# Building a Binder for Thioredoxin

The target is thioredoxin, and the sequence used here may be one domain of it.

Target sequence: MAKPQVVNDQSFEQDVLKSDTPVLVDFWATWCGPCRMVGPVLEEIASEQGEKIKIAKLDVDANPVTAGRFGVRAIPTMILFKNGREAQRLVGYMPKERLLQQLQPHLGQAA

Starting binder, 88 residues: DEVLSDEELELFREVVLREAKKVYRRKGIEEKFKGFEEDMSRLVKVLKGVSIRDIREKLIMFVNTHLGPTEENKREALRIFEVFLRRR

Backbone model:
């Protein structure tokens, strides 16, 4: 199903780092007003681009180990993982078209 | 470790809002404080049962999110937390 996948500290290695498909991880929290604007954008991308990129979400309040591991100091933060490594980091809200422009170089590299 | 009572959580909210408003005024961006205040109300709702150590870390991320992840703003978050600790 092409919609954002919830990940956590326990599933992150298998579902993100070991993924054969690039994974964009949205680091968010329930208190974060701007994070609410990011959600719909990512749902659209997941629906449209799900074969080229997996979209995942991680709640930093419930999953502090992973947030700490990747040095997430502010939210929303989106990190693109490819081949188990951080390939790009985008901090703050941006509209869908700008986000896709940032991601496009990585979508042409099928896993 | 140690968690805050409901009374202490309300004190925490009050201290953070008061001290952060001073920071917003000093930076000349007081018009943006409403968003900080709204998000702080939401943050406090998820702090029940959270250790004091973890609350400090959440405050740092909260301040970084609203003011930027700089060493200056991290120091402001820590200063605000210390004000709360002295008032408990």
């Amino acid at each position: 199903m092409a919609k954002p996948q919830v990940v956590n500290d326990q599933s992150f290695e298998q579902d993100v780092l070991k993924s054969d498909t690039p994974v964009l991880v949205d680091f968010w929290a329930t208190w974060c007003g701007p994070c609410r604007m990011v959600g719909p954008v990512l749902e659209e991308i997941a629906s449209e681009q799900g074969e080229k990129i997996k979209i995942a979400k991680l709640d930093v309040d419930a999953n502090p180990v992973t947030a700490g591991r990747f040095g997430v100091r502010a939210i929303p933060t989106m990190i693109l993982f490819k081949n188990g490594r951080e390939a790009q980091r985008l901090v703050g809200y941006m509209p869908k078209e700008r986000l896709l422009q940032q991601l496009q170089p990585h979508l042409g590299q099928a896993a | 470790d140690e968690v805050l009572s409901d009374e202490e959580l309300e004190l925490f909210r009050e201290v953070v809002l008061r001290e952060a408003k001073k920071v917003y005024r000093r930076k000349g961006i007081e018009e943006k404080f409403k968003g900080f205040e709204e998000d702080m109300s939401r943050l406090v709702k998820v702090l029940k049962g959270v250790s004091i150590r973890d609350i400090r870390e959440k405050l740092i991320m909260f301040v970084n999110t609203h003011l930027g992840p700089t060493e200056e703003n991290k120091r402001e978050a820590l200063r605000i937390f210390e004000v709360f600790l002295r008032r408990r």

Every structure and every outcome below is computed: a structure prediction model's view of the interface, not a laboratory assay, decides whether a substitution counts as favorable.

## Helix 3 and the loop that follows it

The first design combines two binder substitutions, Phe62 to Trp and Pro69 to Thr. It scores far below the baseline, which here is the starting binder, so neither is kept. Phe62 sits on helix 3 and packs on the target's Trp31; the new Trp still does. Pro69, in the loop after that helix, packs on the target's Arg73 and makes a hydrogen bond to it through its own backbone. Thr69 loses both contacts and only grazes Ala74. The smaller, more polar side chain may cover Arg73 less well, but the larger Trp62 could also be at fault, and the pair cannot be separated.

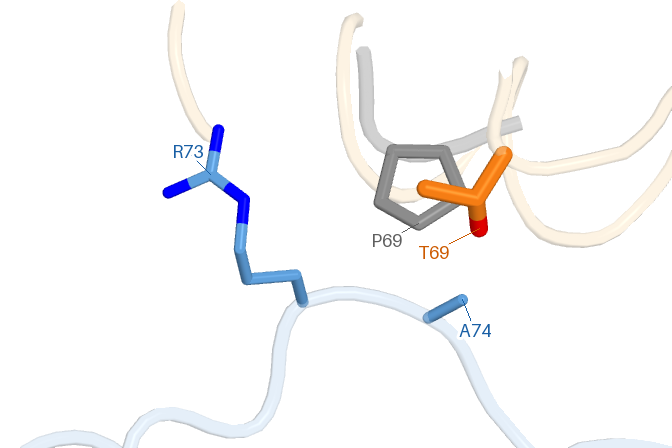
Close-up of Pro69 to Thr, with the old side chain in gray, the new one in orange, and the target's Arg73 and Ala74 in blue. Dashes in these pictures mark polar contacts in a single prediction; only those that persist from model to model count as bonds in the text.

The next design carries Ile55 to Thr and Asn64 to Phe, both on helix 3. The predicted effect is positive, a plain gain, and both substitutions enter the baseline. Residue 55 has no steady contact with the target before or after. Asn64 starts with a side-chain hydrogen bond to the backbone of the target's Arg73; Phe64 gives that up and packs on Arg73 instead. A broad aromatic face can suit the long arginine side chain, which is a likely reason for the gain, although Thr55 is not tested alone. Nearby, Val46 now packs on the target's Asp61, and Met61 of the binder reaches Trp31.

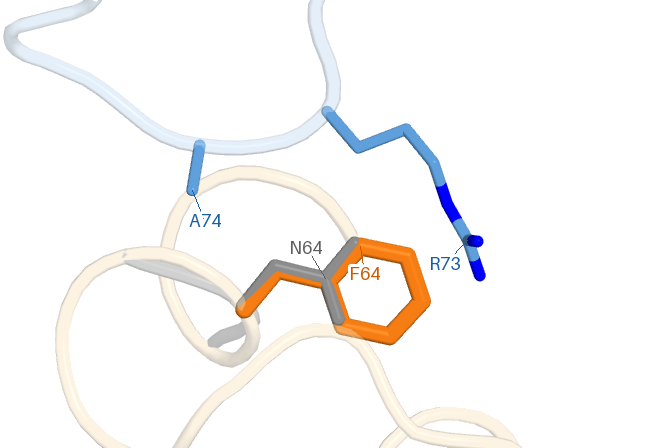
Close-up of Asn64 to Phe beside the target's Arg73 and Ala74.

From this new baseline, Phe64 to Trp and Pro69 to Trp are made together. Predicted binding is much weaker, and the baseline stands. Both tryptophans still pack on the target's Arg73, as Phe64 and Pro69 do, and the binder's His66 even gains contact with Trp31. The listed contacts therefore do not explain the drop. One possibility is that two bulky side chains are too much for the space around a single arginine.

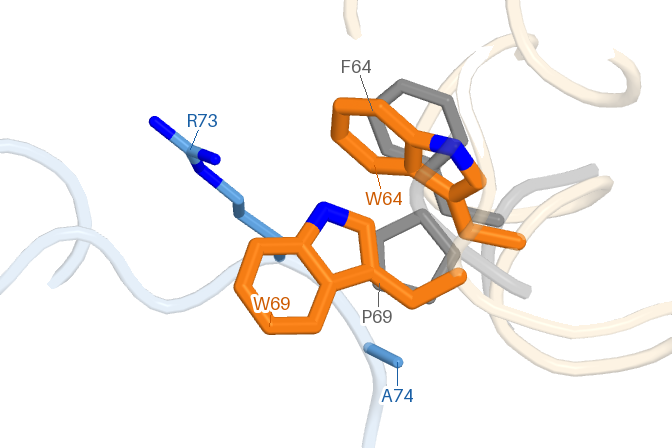
Close-up of Phe64 to Trp and Pro69 to Trp, with the target's Arg73 and Ala74.

## The surface around the target's Trp31

The next design takes Phe62 to Ala and Thr65 to Glu, both on helix 3. It is computed to be strongly unfavorable, and neither is kept. In the baseline, Phe62 packs on the target's Trp31, while Thr65 packs on Trp31 and Ile75 and has a side-chain hydrogen bond to Ile75's backbone. The model no longer places the variant reliably, so its new contacts cannot be read. Ala offers far less surface to Trp31, and Glu brings a charge to a largely nonpolar spot; either could contribute.

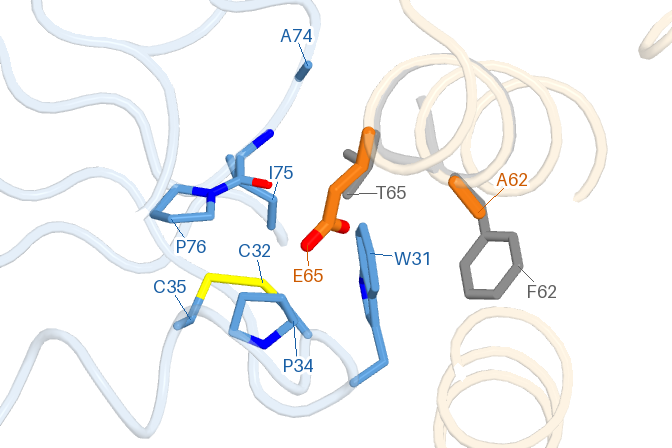
Phe62 to Ala and Thr65 to Glu, laid onto the earlier design's pose, with the target's Trp31, Cys32, Pro34, Cys35, Ala74, Ile75 and Pro76.

Asp39 to Met and Leu43 to Asp move the work to helix 2. Computed binding goes down sharply, and the baseline is unchanged. Asp39 packs on the target's Trp31 and Cys32 and its side chain hydrogen-bonds to the backbone of Gly33; Leu43 packs on Trp31. No dependable arrangement is predicted for the variant. In effect, the polar and nonpolar positions trade character: Met cannot supply Asp39's hydrogen bond, and a charged Asp43 is a poor match for Trp31. That is a plausible reading, with the two shares unresolved.

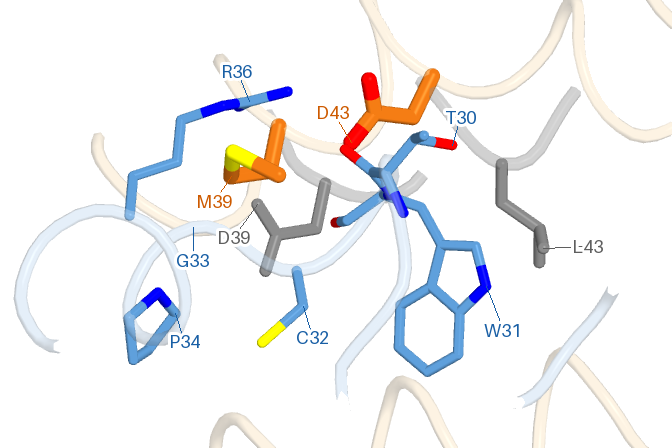
Close-up of Asp39 to Met and Leu43 to Asp, with the target's Thr30, Trp31, Cys32, Gly33, Pro34 and Arg36.

The following design pairs Asp39 to Tyr with Lys58 to Glu. The predicted effect is negative and large, so both are dropped. Asp39 plays the role just described, and Lys58, on helix 3, forms a salt bridge with the target's Asp61. Once more the modelled complex is too uncertain to give new contacts. Glu58 would set negative charge against negative charge, which probably hurts, but the loss of Asp39 may matter as much.

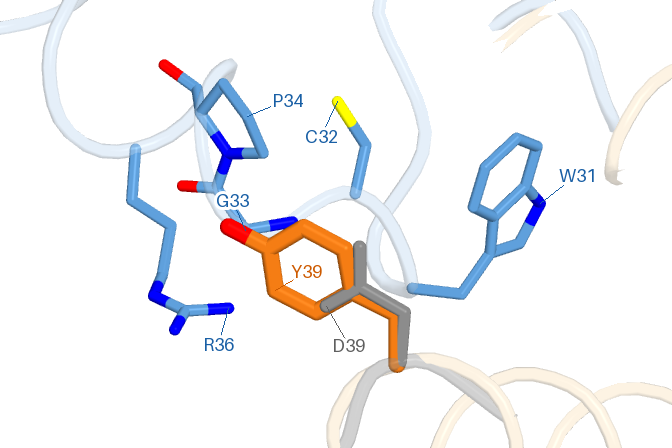
Asp39 to Tyr, laid onto the earlier design's pose, with the target's Trp31, Cys32, Gly33, Pro34 and Arg36.

Next come Leu43 to Lys and Lys58 to Tyr. This design scores far below the baseline, which stays in place. Leu43 gives up its nonpolar side chain over the target's Trp31 for a charged one, and residue 58 loses the positive charge that pairs with Asp61. The model finds no trustworthy pose in which to see what replaces these contacts. Both changes remove a matched partner, so either or both may account for the result.

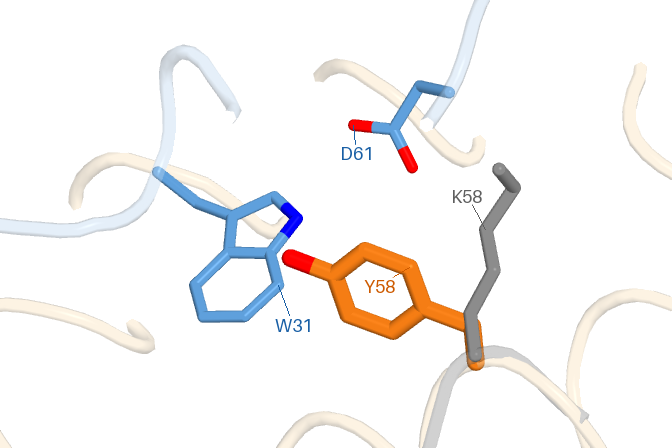
Lys58 to Tyr, laid onto the earlier design's pose, with the target's Trp31 and Asp61.

The next pair is Arg42 to Asp on helix 2 and Thr65 to His on helix 3. Predicted binding is much weaker, and neither substitution is carried forward. Arg42 packs on the target's Trp31 but sits near Arg36, a like charge, so on paper Asp42 should ease repulsion. Any such benefit does not show, and the variant's position on the target is unclear. The larger His65 may disturb the place where Thr65 meets Trp31 and Ile75, though this pair cannot prove it.

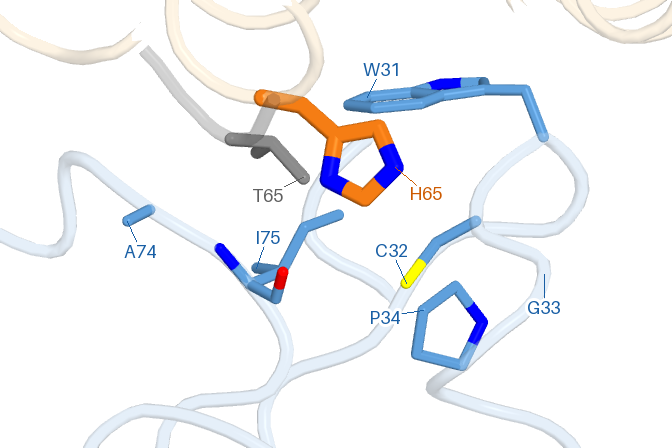
Close-up of Thr65 to His, with the target's Trp31, Cys32, Gly33, Pro34, Ala74 and Ile75.

## Positions 61 and 64 on helix 3

Met61 to Arg and Phe64 to Tyr are tried together. The computed change is negligible, so the baseline is retained. Met61 packs on the target's Trp31 and Arg73; Arg61 instead packs on Val60 and makes a side-chain hydrogen bond to the backbone of Val72. Tyr64 packs on Arg73 just as Phe64 does. Lys58 gains a hydrogen bond to Asp61's backbone, while Asp39 no longer packs on Cys32. New contacts may simply offset lost ones, with Tyr64 preserving the aromatic surface on Arg73.

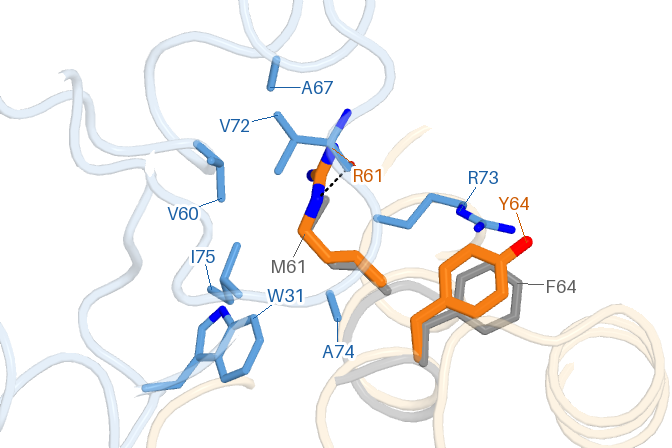
Close-up of Met61 to Arg and Phe64 to Tyr, with the target's Trp31, Val60, Ala67, Val72, Arg73, Ala74 and Ile75.

At the same two positions, the next design has Met61 to Tyr and Phe64 to Gln. It is computed to be highly unfavorable and is not adopted. Tyr61 packs on the target's Val60, Val72 and Arg73 and hydrogen-bonds to Val72's backbone, but leaves Trp31. Gln64 makes only slight contact with Arg73 and Ala74. Pro69 and Glu71 pick up contacts with Ala74 and Arg73, respectively, without rescuing the design. Losing the aromatic ring at 64 is one likely cost; the share due to Tyr61 is unknown.

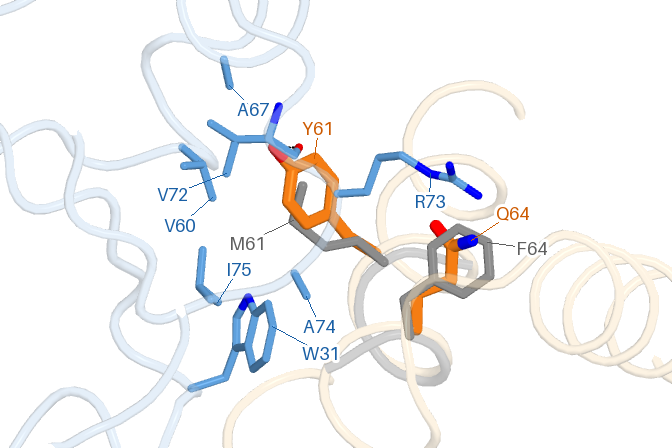
Close-up of Met61 to Tyr and Phe64 to Gln, with the target's Trp31, Val60, Ala67, Val72, Arg73, Ala74 and Ile75.

## From helix 3 to helix 4

This design joins Phe62 to Leu on helix 3 with Lys74 to Glu on helix 4. Computed binding goes up, again by a plain margin, and both substitutions join the baseline. Leu62 still packs on the target's Trp31. Lys74 has no steady contact, whereas Glu74 forms a salt bridge with Arg73, a natural pairing of opposite charges. Met61 also reaches Val60 and Ile75, and Phe64 reaches Ala74. Some contacts go: Val46 leaves Asp61, Thr65 stops packing on Trp31, and Pro69 leaves Arg73. The new salt bridge probably helps, but Leu62 may too.

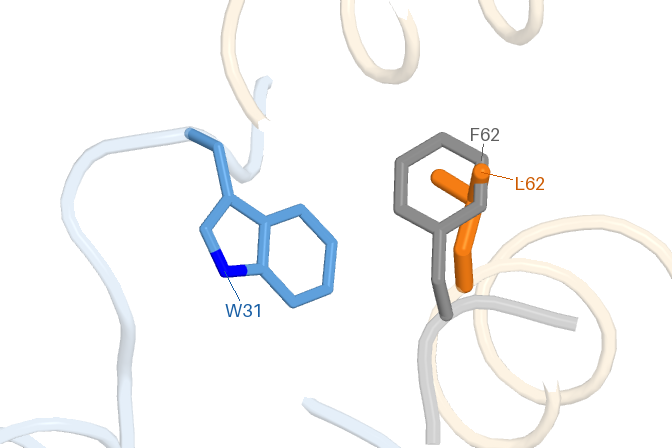
Close-up of Phe62 to Leu beside the target's Trp31.

Arg42 to Ser and Glu57 to Arg follow. The design scores level with the baseline, which is kept. Ser42 still packs on the target's Trp31 and removes the like charge near Arg36. Glu57, on helix 3, has only a light touch on Arg73, and Arg57 has no steady contact. Pro69 regains its packing on Arg73, but the salt bridge from Glu74 disappears. A small relief at 42 may be cancelled by that loss.

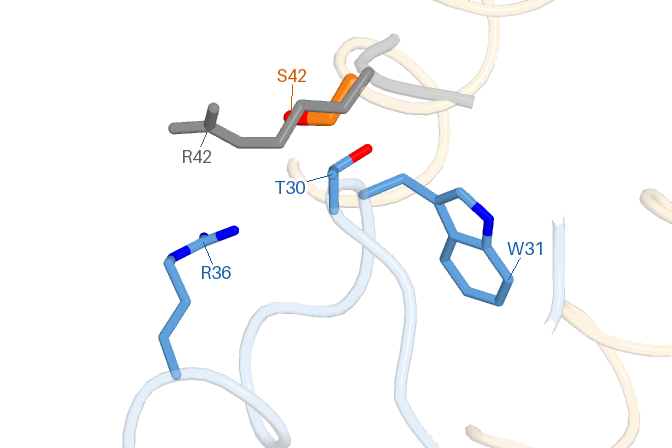
Close-up of Arg42 to Ser, with the target's Thr30, Trp31 and Arg36.

## Met61 and its neighbors

Now Met61 to Tyr is combined with Thr65 to Phe. Predicted binding is much weaker, and the baseline remains. Met61 currently packs on the target's Trp31, Val60, Arg73 and Ile75, and Thr65 hydrogen-bonds to Ile75's backbone. The variant has no reliably modelled contacts to compare. Phe65 cannot make a side-chain hydrogen bond, so that loss is a reasonable suspect, alongside the added bulk at both sites.

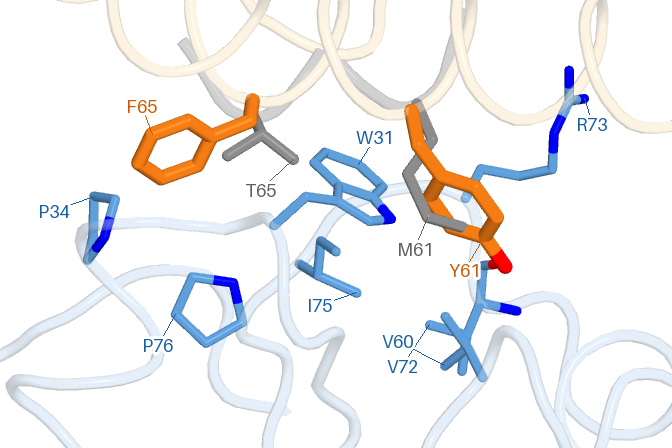
Close-up of Met61 to Tyr and Thr65 to Phe, with the target's Trp31, Pro34, Val60, Val72, Arg73, Ile75 and Pro76.

The next design has Met61 to Phe and Pro69 to Tyr. The predicted effect is strongly negative, and neither is kept. Phe61 actually packs on more of the target than Met61, adding Val72 and Ala74, and Tyr69 packs on Arg73. Against this, Phe64 loses Ala74 and Glu74 loses its salt bridge with Arg73. Crowding around Arg73 may displace that charge pair, which would make the extra packing a poor trade.

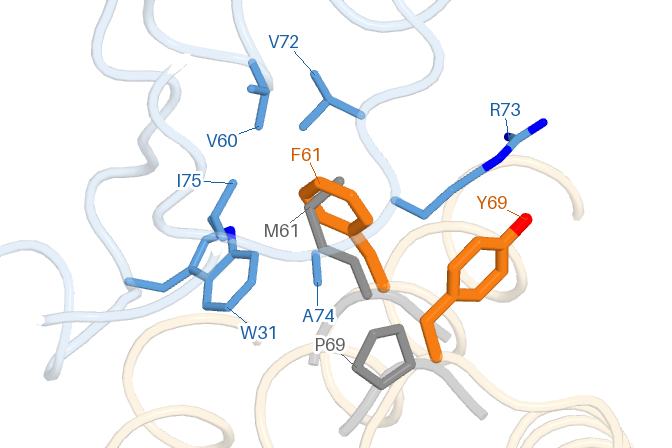
Close-up of Met61 to Phe and Pro69 to Tyr, with the target's Trp31, Val60, Val72, Arg73, Ala74 and Ile75.

Lys58 to His and Pro69 to Val are paired next. This design scores below the baseline, a clear drop but not among the largest, and is set aside. His58 replaces the salt bridge to the target's Asp61 with a hydrogen bond. Val69 only brushes Ala74, where Pro69 has no steady contact, and Met61 stops packing on Val60. Histidine carries a positive charge less dependably than lysine, which may explain part of the drop.

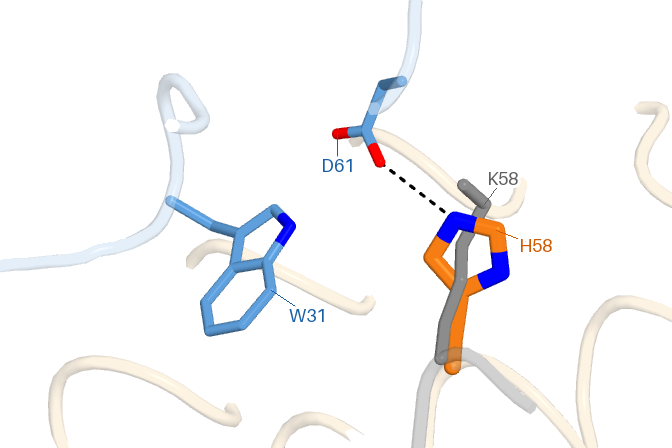
Close-up of Lys58 to His, with the target's Trp31 and Asp61.

Leu43 to Arg and Met61 to Tyr come together in the next design. It is computed to be very unfavorable, so the baseline is unchanged. Leu43 packs on the target's Trp31, and Met61 spans Trp31, Val60, Arg73 and Ile75. The predicted placement of the variant is too doubtful to show what becomes of either site. A charged side chain in place of Leu43 is a likely problem, but Tyr61 is not cleared.

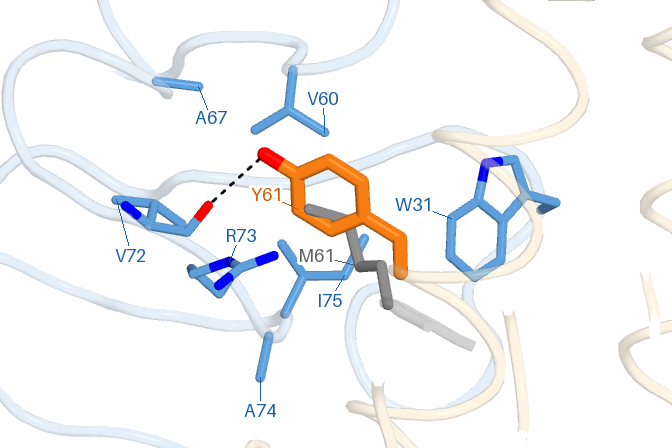
Close-up of Met61 to Tyr, with the target's Trp31, Val60, Ala67, Val72, Arg73, Ala74 and Ile75.

Asp39 to Ser and Met61 to Trp form another pair. Computed binding goes down by a large amount, and both are discarded. Ser39 keeps side-chain hydrogen bonds, now to the backbones of the target's Trp31 and Gly33, but loses its packing on Trp31 and Cys32. Trp61 holds all of Met61's contacts and adds Ala67, Val72 and Ala74. More contact does not bring a better prediction here, and the contacts alone do not settle why; Trp61's bulk may carry a cost.

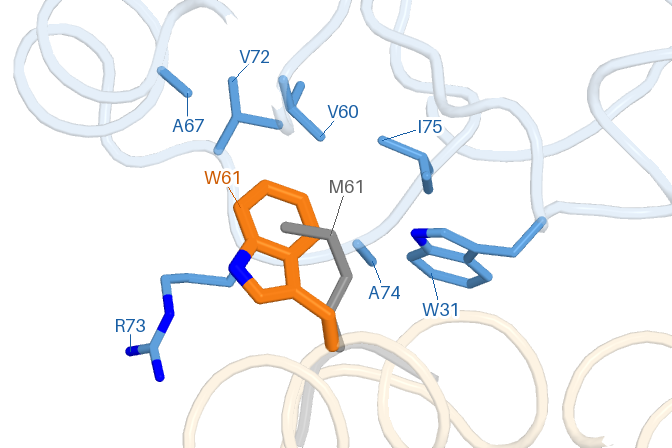
Close-up of Met61 to Trp, with the target's Trp31, Val60, Ala67, Val72, Arg73, Ala74 and Ile75.

The next design contains Met61 to Gln and Phe64 to His. It is computed to be unfavorable, by a plain rather than large margin, and the baseline stays. Gln61 keeps only Trp31, losing Val60, Arg73 and Ile75. His64 packs on Arg73 and Ala74 as Phe64 does, and Pro69 regains both its packing on Arg73 and its backbone hydrogen bond. The polar Gln61 probably covers this nonpolar stretch less well than Met, though His64 may contribute.

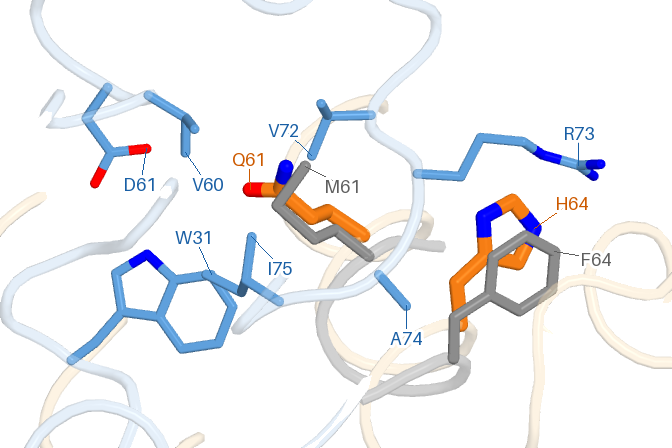
Close-up of Met61 to Gln and Phe64 to His, with the target's Trp31, Val60, Asp61, Val72, Arg73, Ala74 and Ile75.

## The assembled interface

The best design overall is the baseline that now stands: the starting binder with Ile55 to Thr, Phe62 to Leu, Asn64 to Phe and Lys74 to Glu. Its predicted binding is much stronger than the start's, and its modelled interface is confident.

Best design: DEVLSDEELELFREVVLREAKKVYRRKGIEEKFKGFEEDMSRLVKVLKGVSIRDTREKLIMLVFTHLGPTEENEREALRIFEVFLRRR

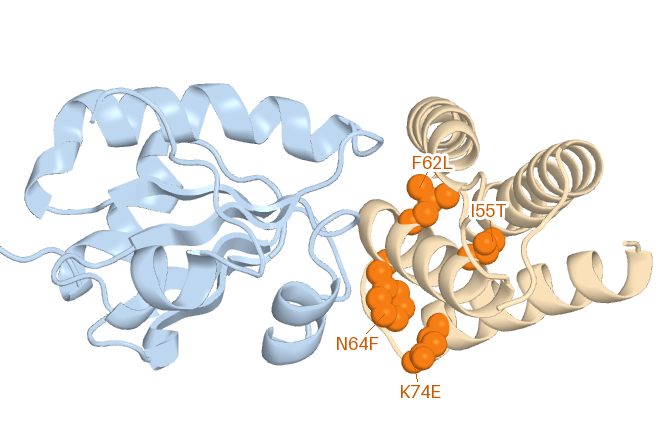
The whole final complex, with the target in pale blue, the binder in pale orange, and the side chains that differ from the start shown as orange spheres.

## What this target wants from a binder

The predictions favor a nonpolar cluster over the target's Trp31. Leu43 and residue 62 are central: every charged replacement at 43 appears in a much weaker design, and at 62 Leu does well while Ala and Trp appear in poor ones. Beside them, Asp39 combines packing with a hydrogen bond to Gly33's backbone, and Met, Tyr and Ser all fare badly there. Thr65 likewise suits a small side chain that can hydrogen-bond to Ile75's backbone; Glu, His and Phe do not do well. Arg42 looks more tolerant, since Ser is roughly neutral in company with Arg57.

Around the edge, charge matters. A positive residue at 58 suits Asp61, and a negative one at 74 suits Arg73. An aromatic at 64 suits Arg73 too, with Phe favored and Tyr apparently acceptable, but Trp unproven. At 61, flexible, nonpolar Met is the safest choice: Arg is tolerated in one pair, while Tyr, Phe and Trp sit only in much weaker designs, even when they touch more of the target. No replacement for Pro69 appears in an improved design.

Most of these substitutions are tested in pairs, so the lessons are leanings, not isolated effects. What to avoid is clearer in outline: charge facing Trp31, like charge facing Asp61, and bulk added merely to gain contact.